Researcher: The target is immunity protein 50 of a Kribbella polymorphic toxin system: MARWRRRRAHDVSHESITAPTRPTEIVGVTVDPRHDLASGGTGLFEFWTDQGVPVYLHDMELTSVEVRPVERVVVVKFEYTEPSWTPAAAAATPVVQMRFEGVTVRWWNQEAAVPVKVLGQVEDFEYDGVQGFKLTTYAAILEFSATRLAITVEGRR

The starting minibinder is: MSLAERFSELAREFKEEVDARSGPLGLGVTAVYKEGPDGAPVLSQSYQFNELVDDPEEANEIWDEIMEAREEVAEEFVRLYEESLEEEEEEER

Co-folded model of the target and the binder:
Amino acid sequence: MARWRRRRAHDVSHESITAPTRPTEIVGVTVDPRHDLASGGTGLFEFWTDQGVPVYLHDMELTSVEVRPVERVVVVKFEYTEPSWTPAAAAATPVVQMRFEGVTVRWWNQEAAVPVKVLGQVEDFEYDGVQGFKLTTYAAILEFSATRLAITVEGRR
Amino acid sequence: MSLAERFSELAREFKEEVDARSGPLGLGVTAVYKEGPDGAPVLSQSYQFNELVDDPEEANEIWDEIMEAREEVAEEFVRLYEESLEEEEEEER
Repeated sequence: MARWRRRRAHDVSHESITAPTRPTEIVGVTVDPRHDLASGGTGLFEFWTDQGVPVYLHDMELTSVEVRPVERVVVVKFEYTEPSWTPAAAAATPVVQMRFEGVTVRWWNQEAAVPVKVLGQVEDFEYDGVQGFKLTTYAAILEFSATRLAITVEGRR
Repeated sequence: MSLAERFSELAREFKEEVDARSGPLGLGVTAVYKEGPDGAPVLSQSYQFNELVDDPEEANEIWDEIMEAREEVAEEFVRLYEESLEEEEEEER
């Protein structure tokens, strides 16, 4: 293995070999997402916000995507759009915002199927347990890394 | 020109507009017209990010311009499709 960053102070500490990256700092929830998210379990797909709102992403639609690669920010919003799938505790705040910071976007594909710009029901939201994320809906794929994620809920539109 | 040719031209024009601006962003873009299920048109856009190579303020302004162009293309795509459906309804009577 050749050393590529000779100009910087050479550091052979153990953490420099395996991109000793801290897992994404996730705030605004009551459960440690690393436990559930790394296993693909109920973490990002099923969790509770600090505001006491349950979030079940499989029951929600992606309604807004904002990609700011220069500012290193991604903001996505999900909304409960089916009344029969909306928890009573989420009825007043049916919008979930995920704001990612320290972002590096790798890939973004979006299909604008006519007649509407439907971003689609959430199919999958993968987290690799470190900083990697992949959001898949019926009409979009967004792959990125992030150092911080803030989850909040909002009232109706 | 045919409707499919018009959709393809819109996708090409958008890609050309992005390519002319994309150097400061290190951005690769693909934009294609496809025929979706039931014959409905689909505009597929893919963005691949490599690295930002220029001044962040300029790069951010270019990004905003690209996002505006993306929105305009999508709106024109929808408008052309809706126009074609109205023509079909009139002709069937």

Where do they meet?

Modeller: Binder strand 2, residues 41–49, pairs with the target strand spanning Arg106 to Val114. Binder helix 2 lies against target Val67, Pro69, Val70, Trp108 and Val114. All structures here are computed, and every binding effect is a prediction. Each mutant is compared with the reference, the best design so far.

Researcher: Binder Tyr47 packs on target Trp108, and Phe49 on target Pro69 and Val105. What does Y47D+F49Y do?

Modeller: It is a far poorer predicted binder, with no reliable placement. Aspartate probably covers tryptophan badly, though the added hydroxyl at 49 may also matter.

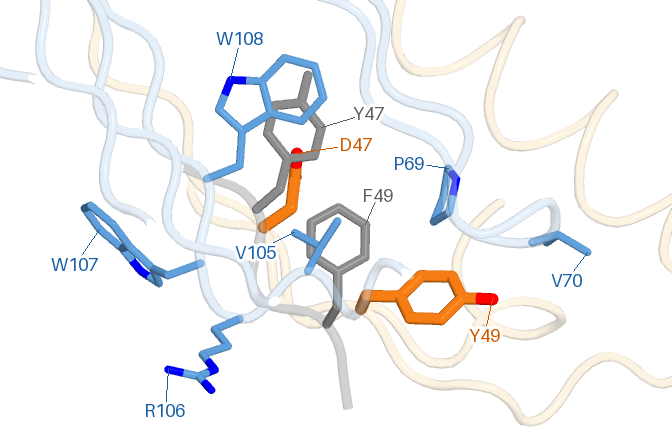
Y47D+F49Y near target Pro69, Val105 and Trp108, with old side chains gray, new ones orange and target residues blue. Here and below, any dashes link polar atoms that lie close in one sampled model; the description keeps to bonds found in a majority of the models.

Researcher: And Y47T+Q48E? Binder Gln48 rests on target Trp107.

Modeller: That is predicted to weaken binding. Glu48 still rests there, while Thr47 keeps its backbone hydrogen bond to target Trp108 but loses the packing, the likelier cause.

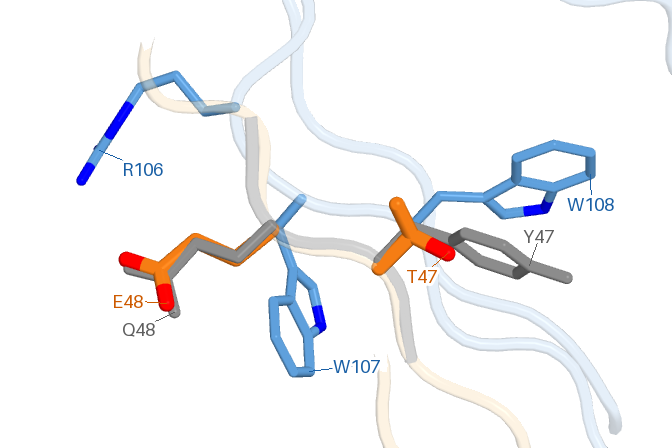
Y47T+Q48E beside target Trp107 and Trp108.

Researcher: Y47R+A59K+Y81M? Besides Tyr47, this replaces binder Ala59, grazing target Val70, and Tyr81, against target Val114.

Modeller: Predicted binding weakens sharply, and the position is uncertain. Removing two aromatic rings from the interface could explain it, but no substitution is isolated.

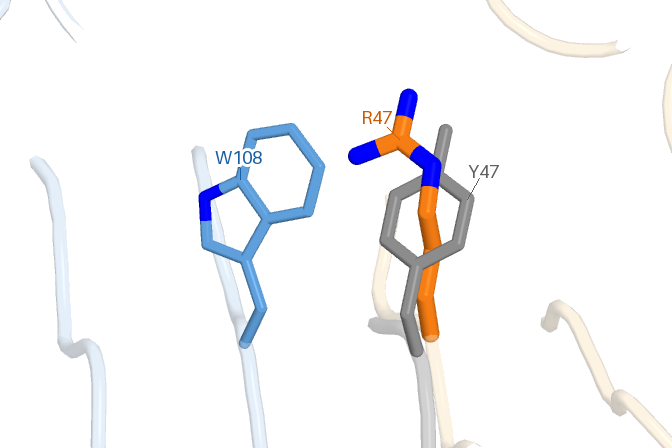
Y47R near target Trp108, laid onto the reference pose.

Researcher: Binder Gly36 has no lasting contact. What about G36R?

Modeller: It is predicted to be harmless, and the reference stays. Arg36 forms a salt bridge with target Glu111 and packs on target Tyr138, but binder Pro41 loses its backbone bond to target Val114, perhaps cancelling the gain.

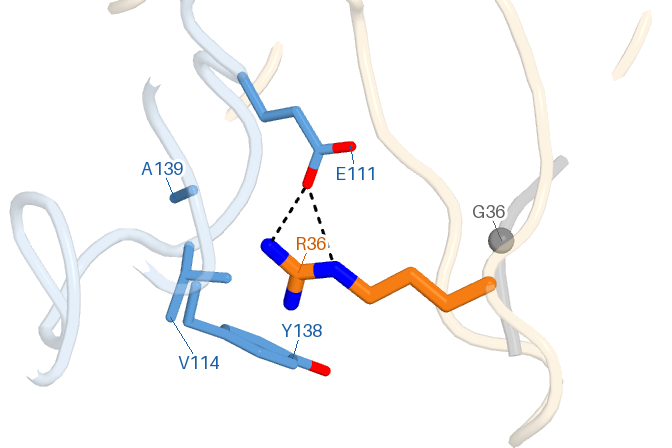
G36R with target Glu111, Val114 and Tyr138.

Researcher: F77Y+E82M? Binder Phe77 packs on target Val114, while Glu82 makes no regular contact.

Modeller: The pair is predicted to be very harmful. Tyr77 only brushes target Ala112, Met82 makes no lasting contact, and binder Pro41 lets go of target Val114. The hydroxyl may suit this nonpolar patch poorly.

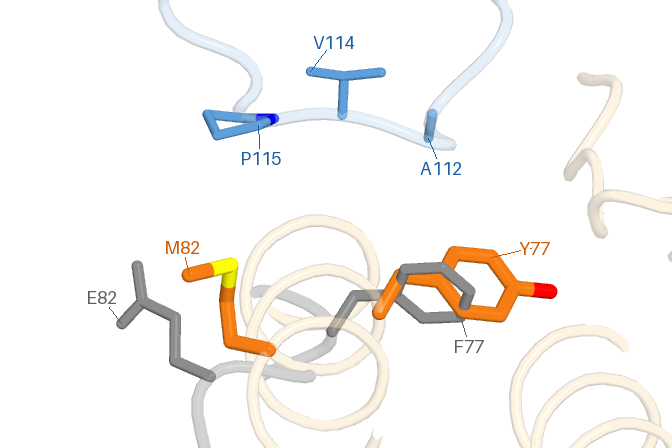
F77Y+E82M with target Ala112, Val114 and Pro115.

Researcher: Binder Pro41 both backbone-bonds to and packs on target Val114. How does P41K fare?

Modeller: It is a better predicted binder and becomes the reference. Lys41 keeps both contacts, and binder Phe77 gains target Ala112 and Ala113, although binder Val42 leaves Ala113. Without proline's constraint, the strand may settle more comfortably.

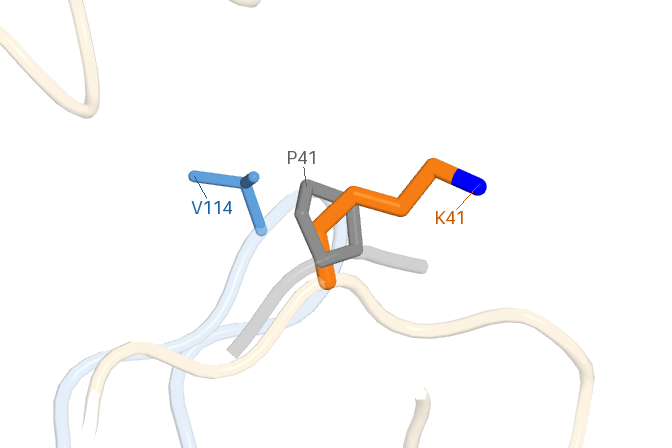
P41K beside target Val114.

Researcher: A40W+Y47L? Binder Ala40 skims target Val114 and Pro115, and Tyr47 covers target Trp108.

Modeller: This mutant is a much poorer predicted binder, lacking a dependable pose. Leucine may be no substitute for a flat ring, or Trp40 may crowd the site.

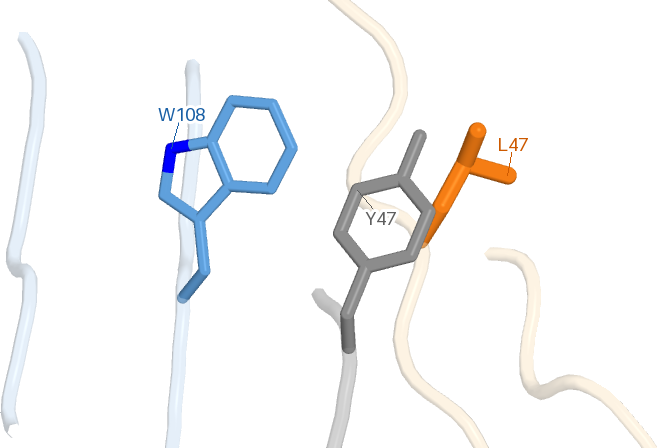
Y47L near target Trp108, laid onto the reference pose.

Researcher: What about S46L+Y47G? Binder Ser46 touches target Trp107 and hydrogen-bonds to target Asn109.

Modeller: It is predicted to weaken binding greatly, leaving the complex poorly defined. Leucine lacks serine's hydroxyl, while glycine removes the ring and probably loosens the strand.

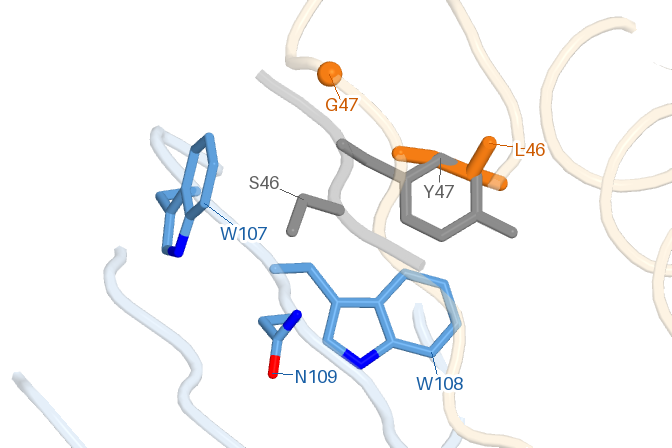
S46L+Y47G near target Trp107, Trp108 and Asn109, laid onto the reference pose.

Researcher: L43S+L52I+V78I? Binder Leu43 pairs its backbone with target Ala112, while Leu52 and Val78 graze target Pro69 and Val114, respectively.

Modeller: Together they are predicted to be very harmful, and no convincing pose emerges. The contacts don't explain why, though serine might remove hydrophobic support within the binder.

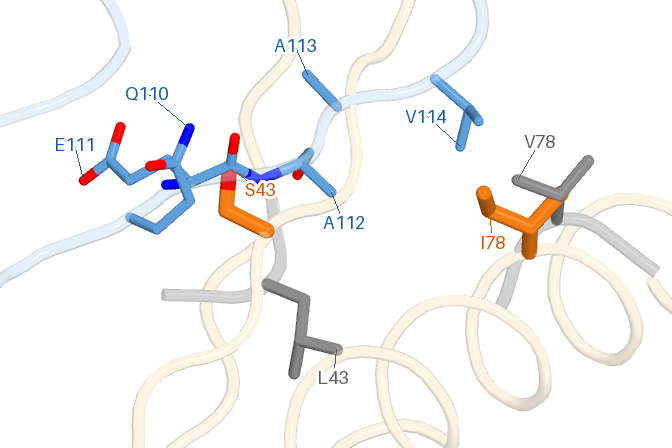
L43S+V78I near target Ala112 and Val114, laid onto the reference pose.

Researcher: Q45F+N60R? Binder Gln45 backbone-bonds to target Asn109 and Gln110, and Asn60 packs on target Val70.

Modeller: They are predicted to strengthen binding, and both carry forward. Phe45 preserves the backbone bonds, and Arg60 packs on target Val70 and Glu71, while binder Arg70 leaves target Trp108. Phenylalanine's preference for strands or arginine's reach toward an acidic loop could be responsible.

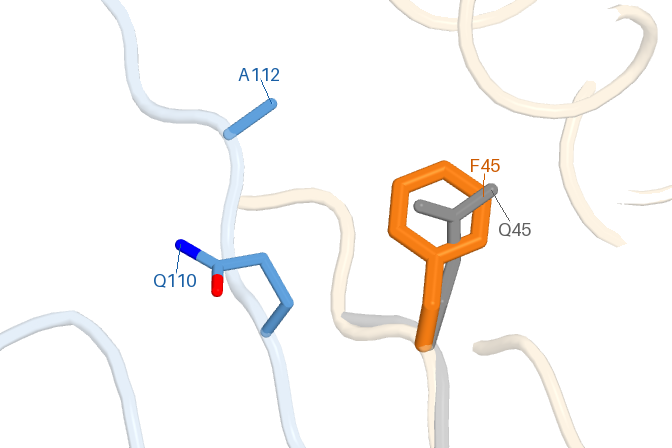
Q45F beside target Gln110 and Ala112.

Researcher: K41P+V42T? Binder Lys41 holds target Val114, and Val42 lies on target Glu111.

Modeller: This is a far poorer predicted binder. Thr42 keeps its contact, but Pro41 disengages, and binder Phe77 and Tyr81 lose target Ala113 and Pro115, respectively. Proline made contact in the starting design, so Thr42 or the changed background probably contributes.

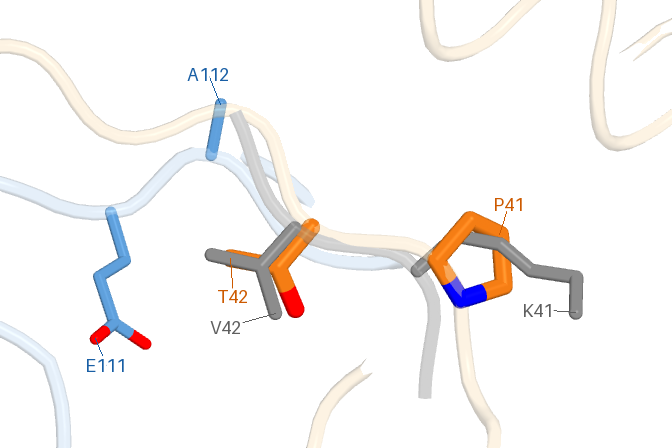
K41P+V42T near target Glu111 and Ala112, with the old binder laid onto the new pose.

Researcher: D38L+L52F+V78I? Binder Asp38 has no stable contact, Leu52 now packs on target Val70, and Val78 skims target Val114.

Modeller: Predicted binding is essentially unchanged, so none is kept. Phe52 adds target Pro69, Leu38 brushes target Val116, and Ile78 remains marginal. Its tolerance here suggests V78I alone did not cause the earlier loss.

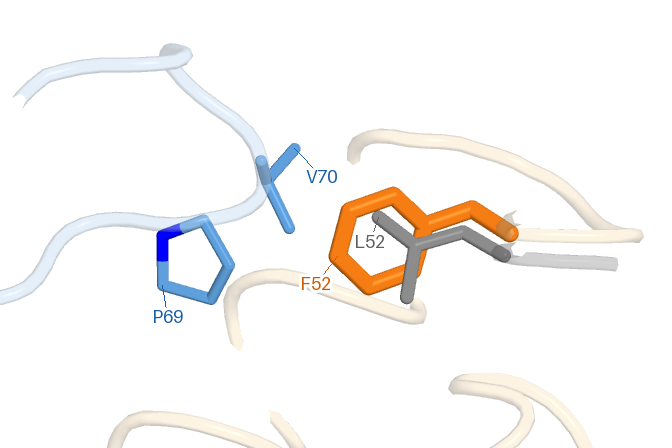
L52F beside target Pro69 and Val70.

Researcher: P24L+Q48E+P56T? Binder Pro24 makes no consistent contact, Gln48 lies on target Trp107, and Pro56 grazes target Val70.

Modeller: The combination is predicted to be helpful and becomes the reference. Leu24 brushes target Arg6, while Glu48 and Thr56 keep the old contacts. Binder Val53 gains a backbone hydrogen bond to target Arg72, and binder Asp55 and Ala59 settle on target Val70. Replacing prolines may permit that adjustment, but the credit can't be divided. Glu48's presence also makes Thr47 the stronger suspect in Y47T+Q48E.

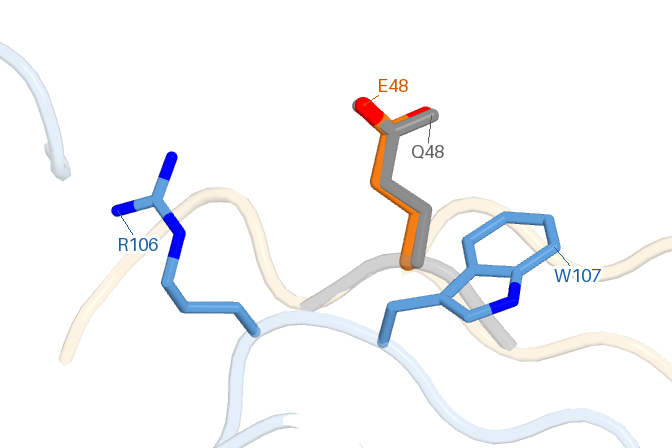
Q48E beside target Arg106 and Trp107, with the old binder laid onto the new pose.

Researcher: With binder Leu24 just reaching target Arg6, what does L24I do?

Modeller: It is neutral for predicted binding and isn't kept. Ile24 loses that touch, while binder Asp64 gains a salt bridge with target Arg68. The contact at 24 seems dispensable.

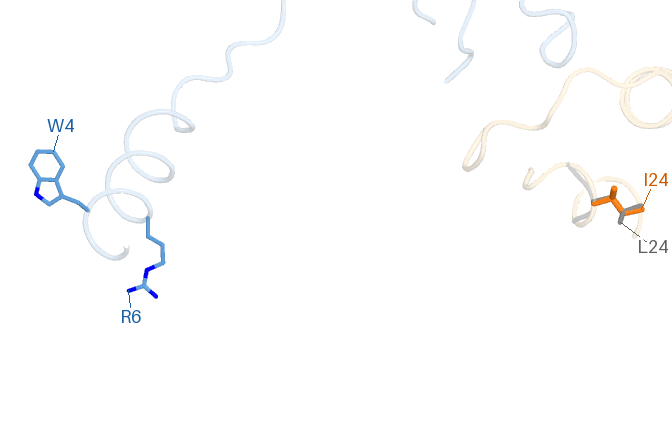
L24I near target Trp4 and Arg6.

Researcher: L43M+Y47F? Binder Leu43 backbone-bonds to target Ala112, and Tyr47 bonds to and packs on target Trp108.

Modeller: The pair is predicted to be harmless, leaving the reference in place. Those contacts all survive, binder Arg60 forms a salt bridge with target Glu71, and binder Arg70 returns to target Trp108. Position 47 apparently needs the ring more than the hydroxyl.

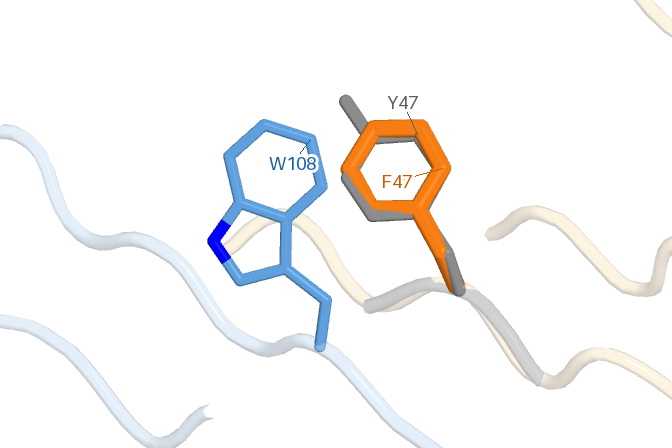
Y47F beside target Trp108.

Researcher: E51K+L52P? Binder Glu51 now salt-bridges target Arg6 and packs on Arg7 and Arg8. Binder Leu52 backbone-bonds to target Arg7 and packs on Val12 and Thr104.

Modeller: Predicted binding hardly changes, and the reference stands. Lys51 disengages, and Pro52 only skims target Arg72 and Thr104. Binder Asp55 and Ala59 leave target Val70, while binder Val53 gains target Pro69 and binder Arg60 trades packing on target Glu71 for a salt bridge. These gains may compensate, or contacts with the target's N-terminal stretch may contribute little.

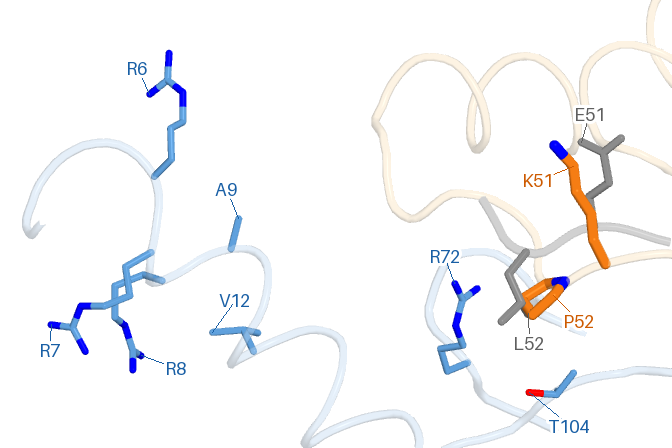
E51K+L52P with target Arg6, Arg7, Arg8, Val12 and Thr104.

Researcher: Which design is best overall?

Modeller: The one carrying P24L+P41K+Q45F+Q48E+P56T+N60R, a far better predicted binder than the start, with a confidently modelled interface: MSLAERFSELAREFKEEVDARSGLLGLGVTAVYKEGPDGAKVLSFSYEFNELVDDTEEAREIWDEIMEAREEVAEEFVRLYEESLEEEEEEER

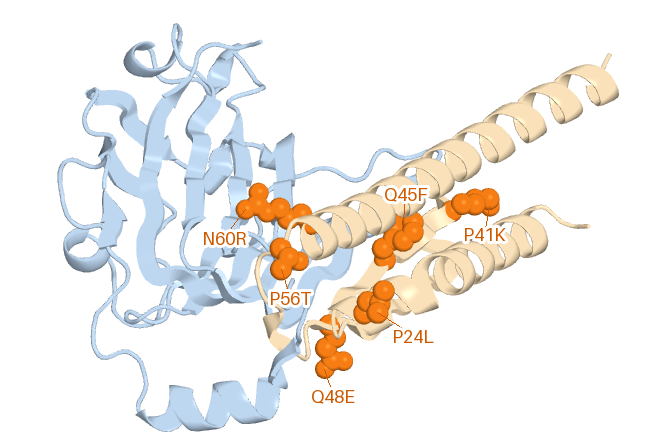
The final complex, with the target pale blue, the binder pale orange and changed side chains as orange spheres.

Researcher: What does this target want from a binder?

Modeller: The predictions favor a strand whose positions 41, 43, 45, 47 and 49 pair backbones with target Val114, Ala112, Gln110, Trp108 and Arg106. They favor an aromatic ring at binder 47, lysine over proline at 41, and leucine or methionine at 43. Phe45 and Arg60 are favored as a pair, as are Leu24, Glu48 and Thr56 as a group.

The best model also retains binder Ser44 and Ser46 bonding to target Asn109, Phe49 and Trp63 around target Pro69, Trp63 and Met67 on target Trp108, and Phe77 and Tyr81 on target Val114, though none is tested alone.

The predictions argue against nonaromatic residues at 47 and, more tentatively, Ser43 and Tyr77, all seen only in combinations. Extra peripheral salt bridges bring no clear predicted gain, so the paired strand and its aromatic packing come first.